Side-chain replacements in a minibinder for a DUF7684 domain-containing protein

Target, a DUF7684 domain-containing protein from Oxalobacteraceae: MQTPQLTYLHVRPDEELPPIGGLPPFLAVLVVDEVCEEMWRWDVSRWLAASNCRYVAAWGQYCEDWAESVDDANLEAFDYGEVPEERLIVTSSHEDEELEDAFWYARHRARHPVLQLSTTVILHIAQHGRKGELERLYLEA

Starting binder, 86 residues: GKITMKLVKGPRGRAHLAVSLDGKYALARALSIKDGKLVVKTYIAPNSNVKVEQIKDEYIIVTFESGQVLIIDLKELKKAVEKLLQ

Predicted starting complex, target first:
Amino acid sequence: MQTPQLTYLHVRPDEELPPIGGLPPFLAVLVVDEVCEEMWRWDVSRWLAASNCRYVAAWGQYCEDWAESVDDANLEAFDYGEVPEERLIVTSSHEDEELEDAFWYARHRARHPVLQLSTTVILHIAQHGRKGELERLYLEA
Amino acid sequence: GKITMKLVKGPRGRAHLAVSLDGKYALARALSIKDGKLVVKTYIAPNSNVKVEQIKDEYIIVTFESGQVLIIDLKELKKAVEKLLQ
């Protein structure tokens, strides 16, 4: 029996972003508990696009804007030309869903067209961490 | 400095407008047509002191730190987005 590779990462709005370049290709479940500055959202999106992130399922405050920002950062990395399929970041936004439904989608429906993503990162954007709660909710989804 | 603009279709079906100055992207926006109107979202690139103002449904004015000004005609932008997304 294999368990998913699950990592929880808490970042506070406007703080410097930690290094993530060492992660294998991963799916990020973005849990946004705060309204964030547009410029910082852009910083996070570029940070994800420069990493091995290949899927973002966004939930929370302005989550559609987060998904669009990641799409834009992915395009920017390729000078707004074609993005190679293996470098494409697939995004979804879960605006009118409960967090548990977004987690379910990330576990059971989210797919990359050419990659198998066995590593999941819960990227939690909030003033305070909710590690135990969020990990439990994800594993029970 | 040289200002360039790109408008491309994104994977979620919206238009992405990107503005650069001397090869560095300074502004990026996702755009759509909703109820016959252009819907504009604003992104500002990191480490850029770009001032962005929207004047009604007519213009977006981008002022770069250099003092250069770009004026984007929203009527023309809407036509371009409609063509891109049709």

The target site has an acidic helical face (D65, E68, D71, D72, L75, E76), flanked by another helical patch (E38, R41, W42, R46), a loop (D79, Y80) and a strand (T91 to S93). The binder meets it with four strands and their loops. All structures and binding effects here are computed, not measured. Replacements are always in the binder, and each design is compared with the parent sequence, the best so far.

1. Are R12K, A30W and Y43T together predicted to let the binder engage the target more strongly? Result: No, much less strongly. In the binder's loop, K12 keeps arginine's salt bridge to target D71 but loses the one to E68, and hydrogen-bonds to T91 instead of S93. W30 rests on target E68 as alanine did. The small T43 gives up tyrosine's packing against target W42 and S69. Either loss could matter.

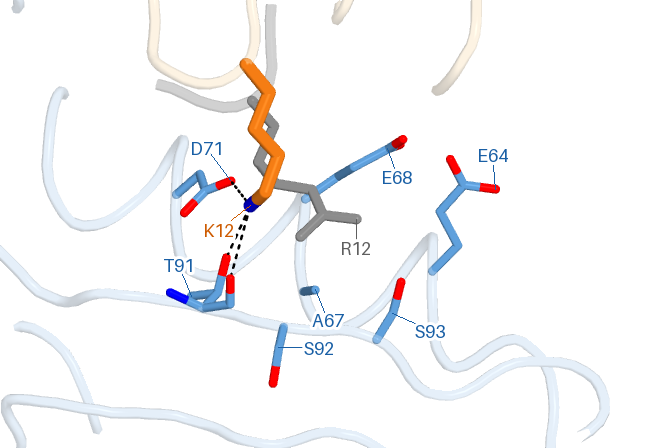
R12K near target E68, D71 and T91, with the old side chain in gray, the new one in orange and target residues in blue. Throughout, dashed lines are the polar contacts of just the one model drawn; the text goes by what most predictions agree on, which may be fewer bonds.

2. Does H16R, on the second strand, hurt or help modelled binding? Result: It hurts. Histidine lies against target D71, D72 and L75 and hydrogen-bonds to D72. Arginine forms salt bridges with both aspartates but loses that hydrogen bond, and binder R12 loses its bond to target S93. Complementary charge alone seems insufficient here.

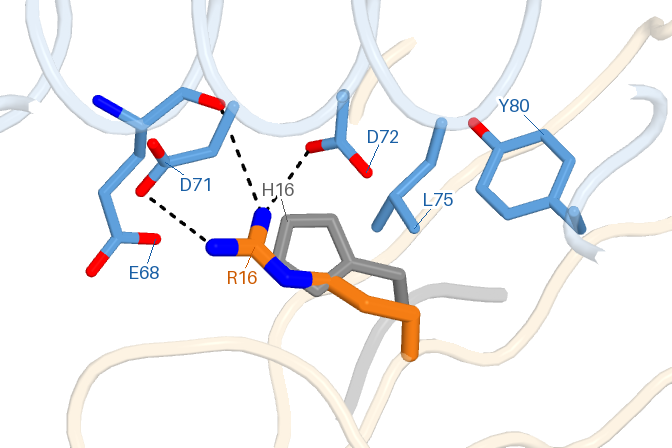
H16R among target D71, D72, L75 and Y80.

3. Should we expect T42V, Y43R and I44V, on the fourth strand, to boost binding? Result: No, expect a decline. Binder V42 gains packing against target D65 and E68, and V44 against target W42. However, R43 only grazes target E38 and R41, where tyrosine lay against W42, and binder K41 loses its salt bridge to target D65. These losses may outweigh the gains.

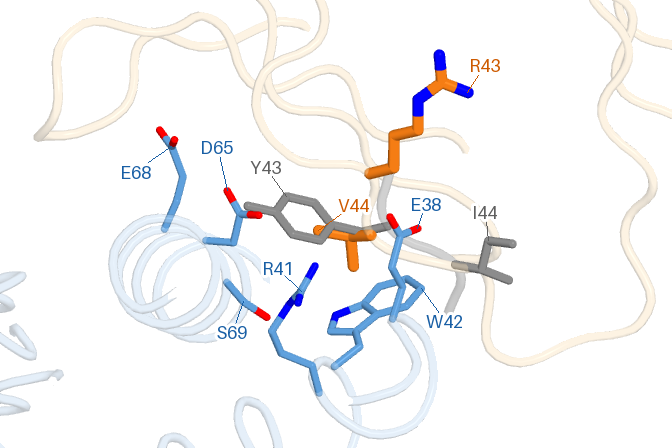
Y43R and I44V near target E38, R41, W42 and S69.

4. What is the predicted binding consequence of V8Y? Result: Greatly reduced binding. Valine on the first strand sits against target Y80. With tyrosine, the binder cannot be placed reliably, so its new contacts are unknown. The larger ring may crowd the target's loop.

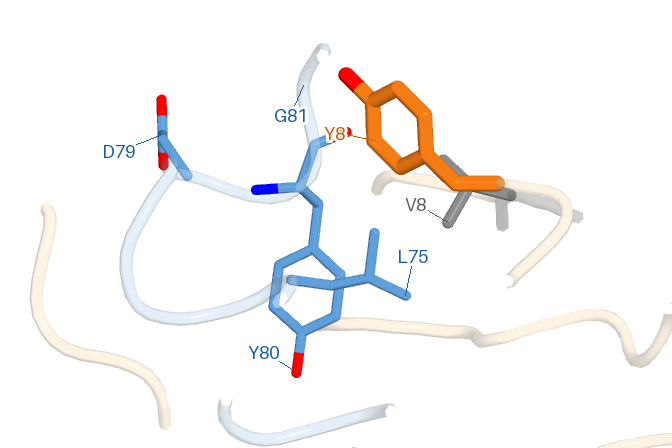
V8Y beside target L75, D79, Y80 and G81.

5. Is the combination of Y25F, R29F and A45Q predicted to hurt binding? Result: Yes, badly, and no dependable binding arrangement emerges. Binder Y25, on the third strand, contacts target E76 and Y80 and hydrogen-bonds to D79, a bond phenylalanine cannot make. R29 only brushes target D72, while glutamine adds polar bulk where A45 meets target W42. The effects cannot be separated.

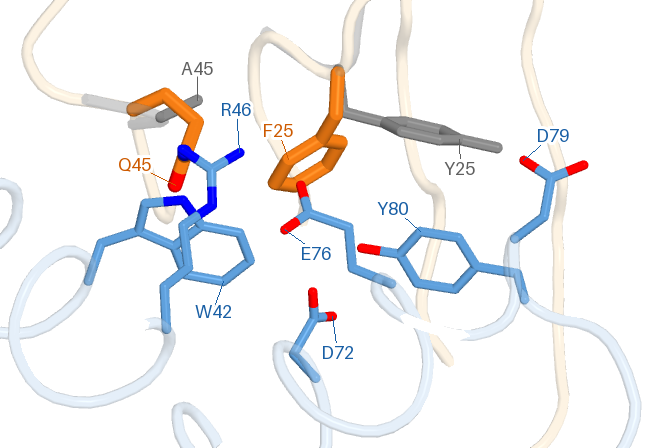
Y25F and A45Q near target W42, E76, D79 and Y80, with the variant laid onto the earlier design's pose.

6. What do A18L, R29I and A45L do to modelled binding? Result: They weaken it greatly, leaving the binder's position uncertain. In the parent sequence, A18 lies against target Y80 and A45 against target W42. Leucines might overfill these spaces, although the change at the nearly uninvolved R29 could also contribute.

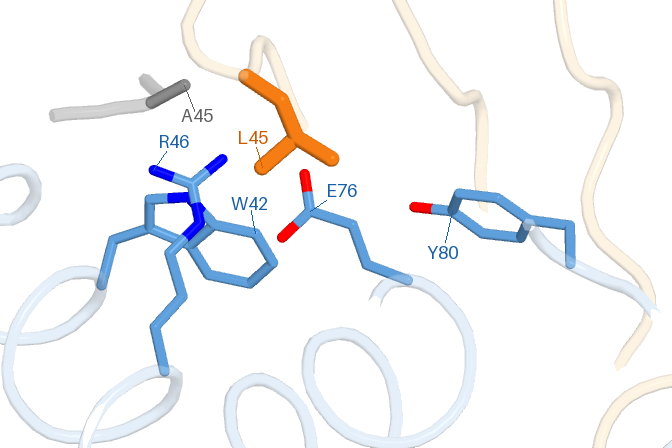
A45L near target W42 and R46.

7. Are H16Y, Y43R and P46E predicted to make the binder engage more strongly? Result: No, less strongly. Y16 touches target D72 and L75 but lacks histidine's hydrogen bond. R43 again loses the packing against target W42. Binder E46 makes only glancing contact, whereas proline rested on target W42, D43 and R46. The thinner contact around W42 is a plausible cause.

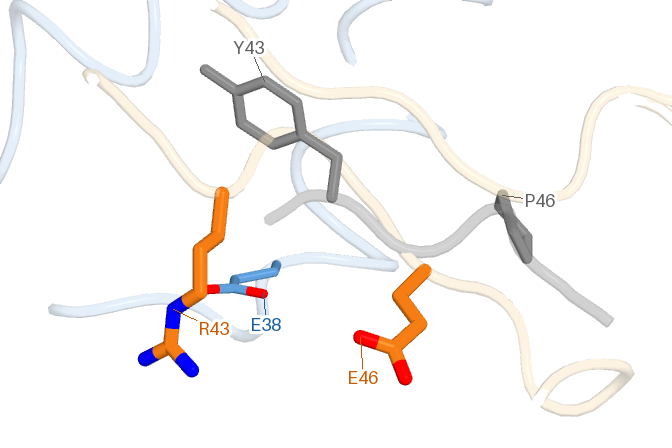
Y43R and P46E with target E38, the old binder laid onto the new pose.

8. Is H16D expected to hurt or help binding? Result: It hurts severely. Aspartate touches target L75 and Y80, but puts a negative charge beside D72, histidine's hydrogen-bond partner. Binder K6 also loses its salt bridge to target D79. Repulsion from the acidic face probably contributes.

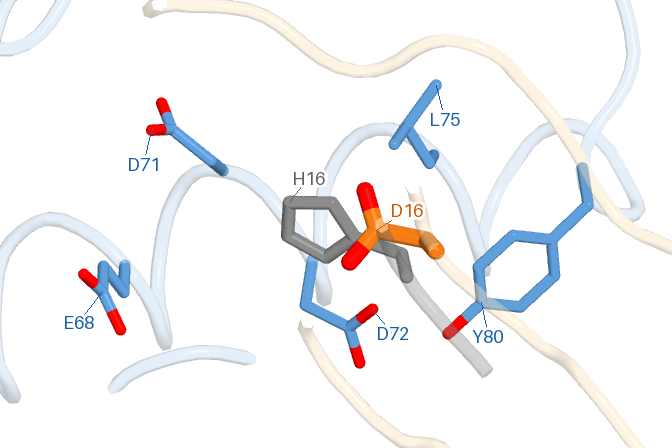
H16D among target D71, D72, L75 and Y80.

9. Should we expect a boost from P11Q, R12V and Y43W? Result: No, expect a steep decline, with no trustworthy placement of the binder. Glutamine replaces a rigid proline that lies against target D71, and valine cannot form R12's salt bridges to target E68 and D71. Tryptophan also enlarges the ring facing target W42. Each could play a part.

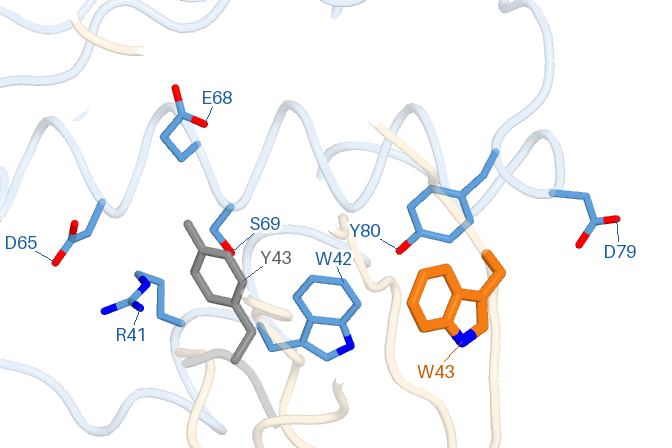
Y43W near target R41, W42 and S69, with the variant laid onto the earlier design's pose.

10. How does predicted binding fare with Y25A, A28P and I44Y? Result: It is sharply reduced, and the complex is too uncertain to interpret. Alanine removes the tyrosine that reaches target E76, D79 and Y80. Proline at binder position 28, which faces target W42, lacks a backbone NH and may disrupt the third strand. I44 has little target contact to lose.

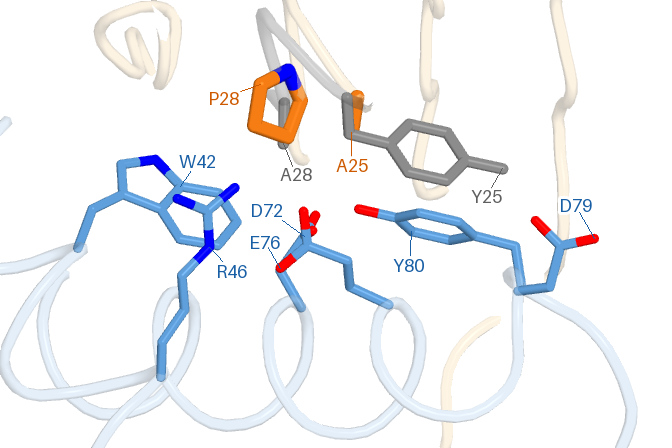
Y25A and A28P near target W42, E76, D79 and Y80.

11. Do V8A, A18L and A45T hurt modelled binding? Result: Yes, a great deal. A8 and L18 both still touch target Y80, but binder Y25 loses its contact with that ring and its hydrogen bond to D79. T45 leaves target W42 and merely skims E38 and M39. Leucine may be displacing Y25, though it is not tested alone.

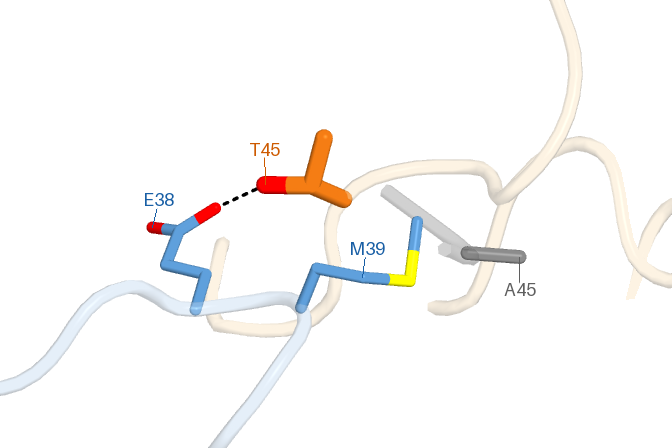
A45T with target E38 and M39, the old binder laid onto the new pose.

12. What are H16Y, L27Y and R29L predicted to do to binding? Result: They strengthen it, and all three enter the parent sequence. The binder settles into a different position, where Y16 hydrogen-bonds to target D72 and lies against L75 and Y80. Binder R14 gains a salt bridge to target D72 and Y25 a hydrogen bond to E76, while K6 loses its salt bridge to D79 and V8 leaves Y80. Neither Y27 nor L29 holds a lasting target contact. Tyrosine seems to suit this mixed polar and nonpolar spot, but H16Y also appears in design 7, so the credit belongs to the combination.

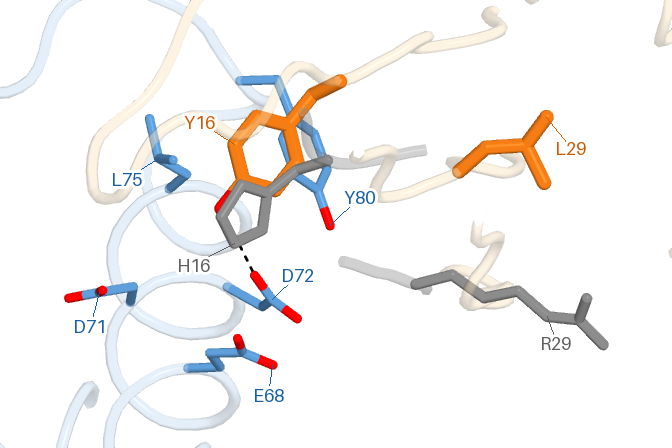
H16Y and R29L near target D72, L75 and Y80.

13. Is S20F predicted to let the binder engage more strongly? Result: Yes, more strongly, and it is carried forward. Serine on the second strand makes no consistent contact, whereas phenylalanine reaches target D79. Binder Y25 also gains a hydrogen bond to target Y80. The ring probably extends the interface along the target's loop.

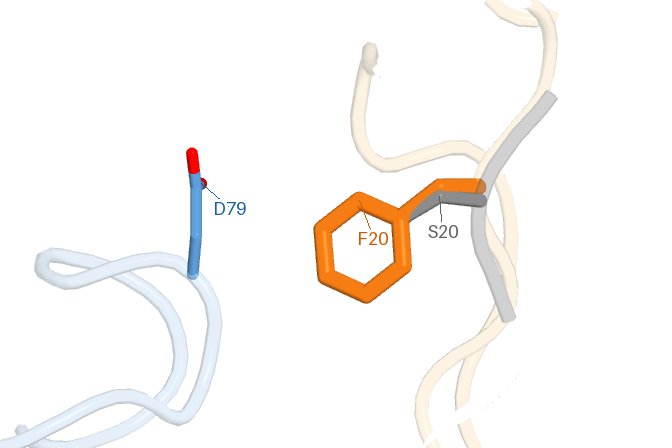
S20F beside target D79.

14. Do K6L, R14L and F20L hurt or help predicted binding? Result: They hurt greatly, and no reliable complex is found. Leucine can reproduce neither K6's hydrogen bond to the backbone of target D79 nor R14's salt bridges to target E68 and D72. It also replaces the F20 ring. Losing positive charge against an acidic site is a reasonable suspect.

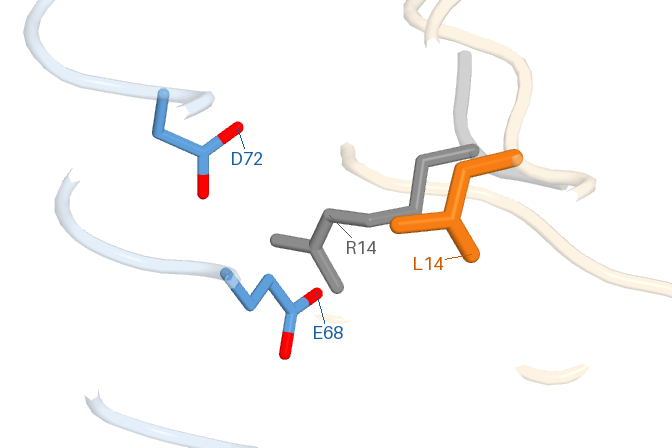
R14L beside target E68 and D72.

15. Should we expect R12S, Y25W and Y43H to boost binding? Result: No, expect a large decline. The binder moves on the target. S12 keeps the hydrogen bonds that arginine makes to target T91 in the parent sequence, but loses the D71 salt bridge. W25 still lies against target E76 and Y80 without tyrosine's hydrogen bonds. H43 keeps a hydrogen bond to target D72 but leaves W42, and binder Y16 loses its own bond to D72. These substitutes apparently do only part of each job.

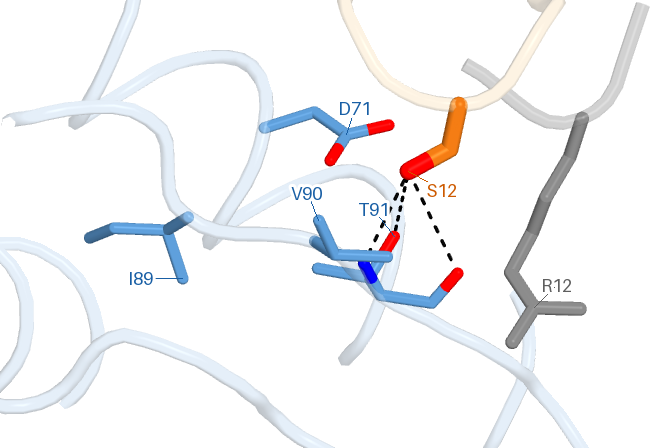
R12S near target D71 and T91, with the old binder laid onto the new pose.

16. What is the predicted consequence of L7F, G13K and E58D? Result: Enhanced binding, and all three join the parent sequence. Position 7 is on the first strand, and 13 and 58 are in loops. None touches the target consistently before or after, so contacts do not explain the gain. Lysine's charge might suit the acidic site from a distance.

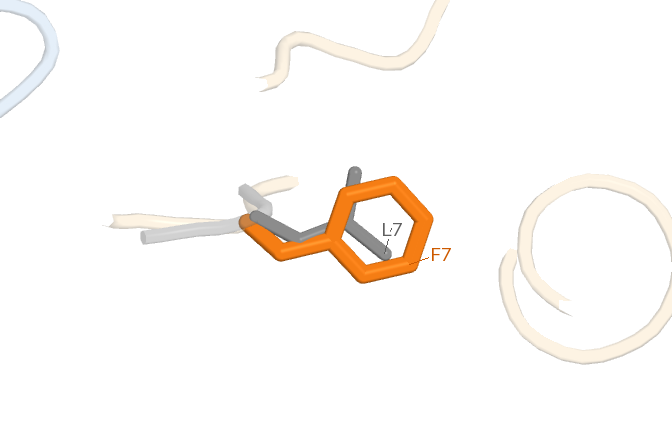
L7F, with no target residue close enough to draw.

17. Are G10M, A28N and P46E predicted to hurt binding? Result: Yes, severely, with no credible placement of the binder. Methionine adds bulk where G10 just reaches target L75. Asparagine puts a polar group where A28 now meets target Y80, and glutamate replaces the proline resting on target R46. No single replacement can be blamed.

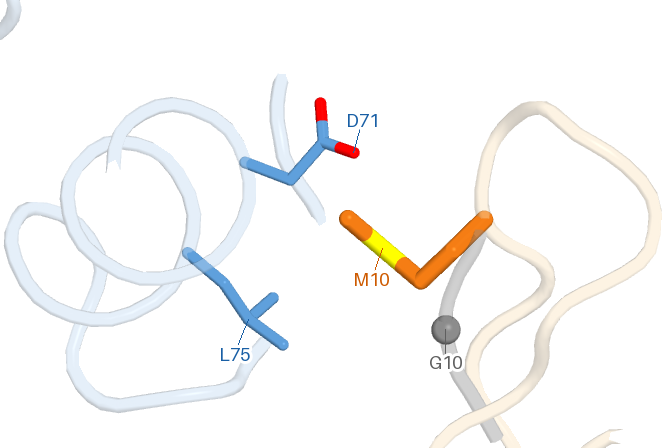
G10M near target D71 and L75.

18. What does G10E do to modelled binding? Result: It weakens it. Glutamate finds no stable partner, and hydrogen bonds disappear between binder K6 and target D79, binder R12 and the target T91 backbone, and binder Y25 and target Y80. Since the methionine variant also declines, glycine may be needed to shape the strand just before the R12 loop.

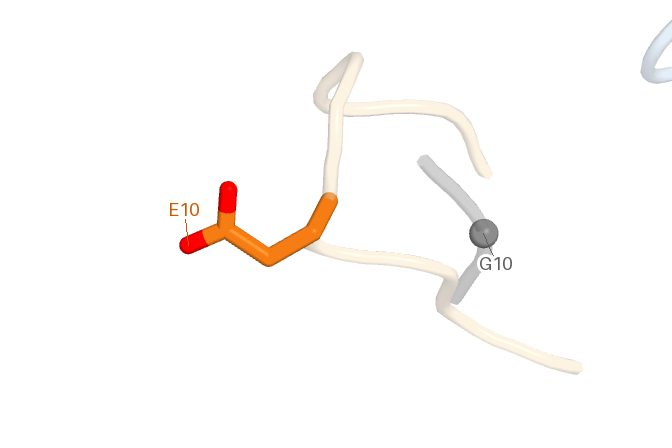
G10E, with the old binder laid onto the new pose and no target residue close enough to draw.

Design 16 is the best overall, carrying L7F, G13K, H16Y, S20F, L27Y, R29L and E58D. Its interface is modelled with confidence, and its predicted binding is far better than the starting binder's.

Final binder: GKITMKFVKGPRKRAYLAVFLDGKYAYALALSIKDGKLVVKTYIAPNSNVKVEQIKDDYIIVTFESGQVLIIDLKELKKAVEKLLQ

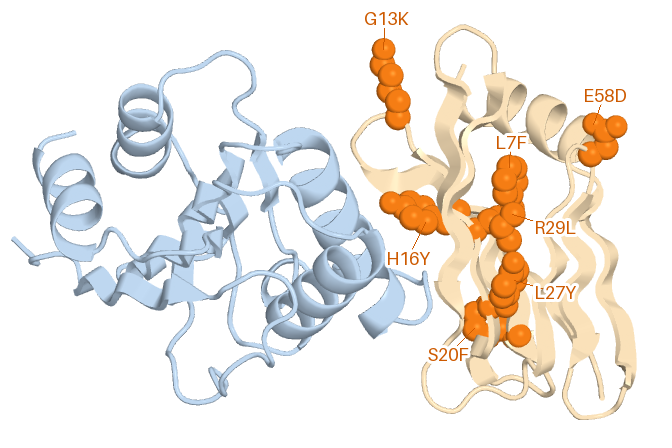
The final complex, with the target in pale blue, the binder in pale orange and side chains that differ from the start as orange spheres.

Against this target, the predictions favor positive side chains facing the acidic helix: binder R12 pairs with target D71 and hydrogen-bonds to T91, R14 pairs with E68 and D72, and K34 with E68. Binder K6 reaches the backbone of target D79.

They also favor tyrosines, which pack and hydrogen-bond at once: binder Y16 at target D72, L75 and Y80, Y25 at E76 and Y80, and Y43 at W42 and D72. Phenylalanine at binder position 20 adds contact with target D79. Compact residues complete the fit, with binder A18 and A28 against target Y80, P11 against D71 and P46 against target R46.

The clearest binder changes to avoid are a charge of either sign at position 16, tyrosine at 8 and glutamate at 10. Every design that replaces R12, R14, Y25 or Y43, or enlarges A18, A28 or A45, is also predicted to bind more weakly, though that evidence comes only from combined replacements.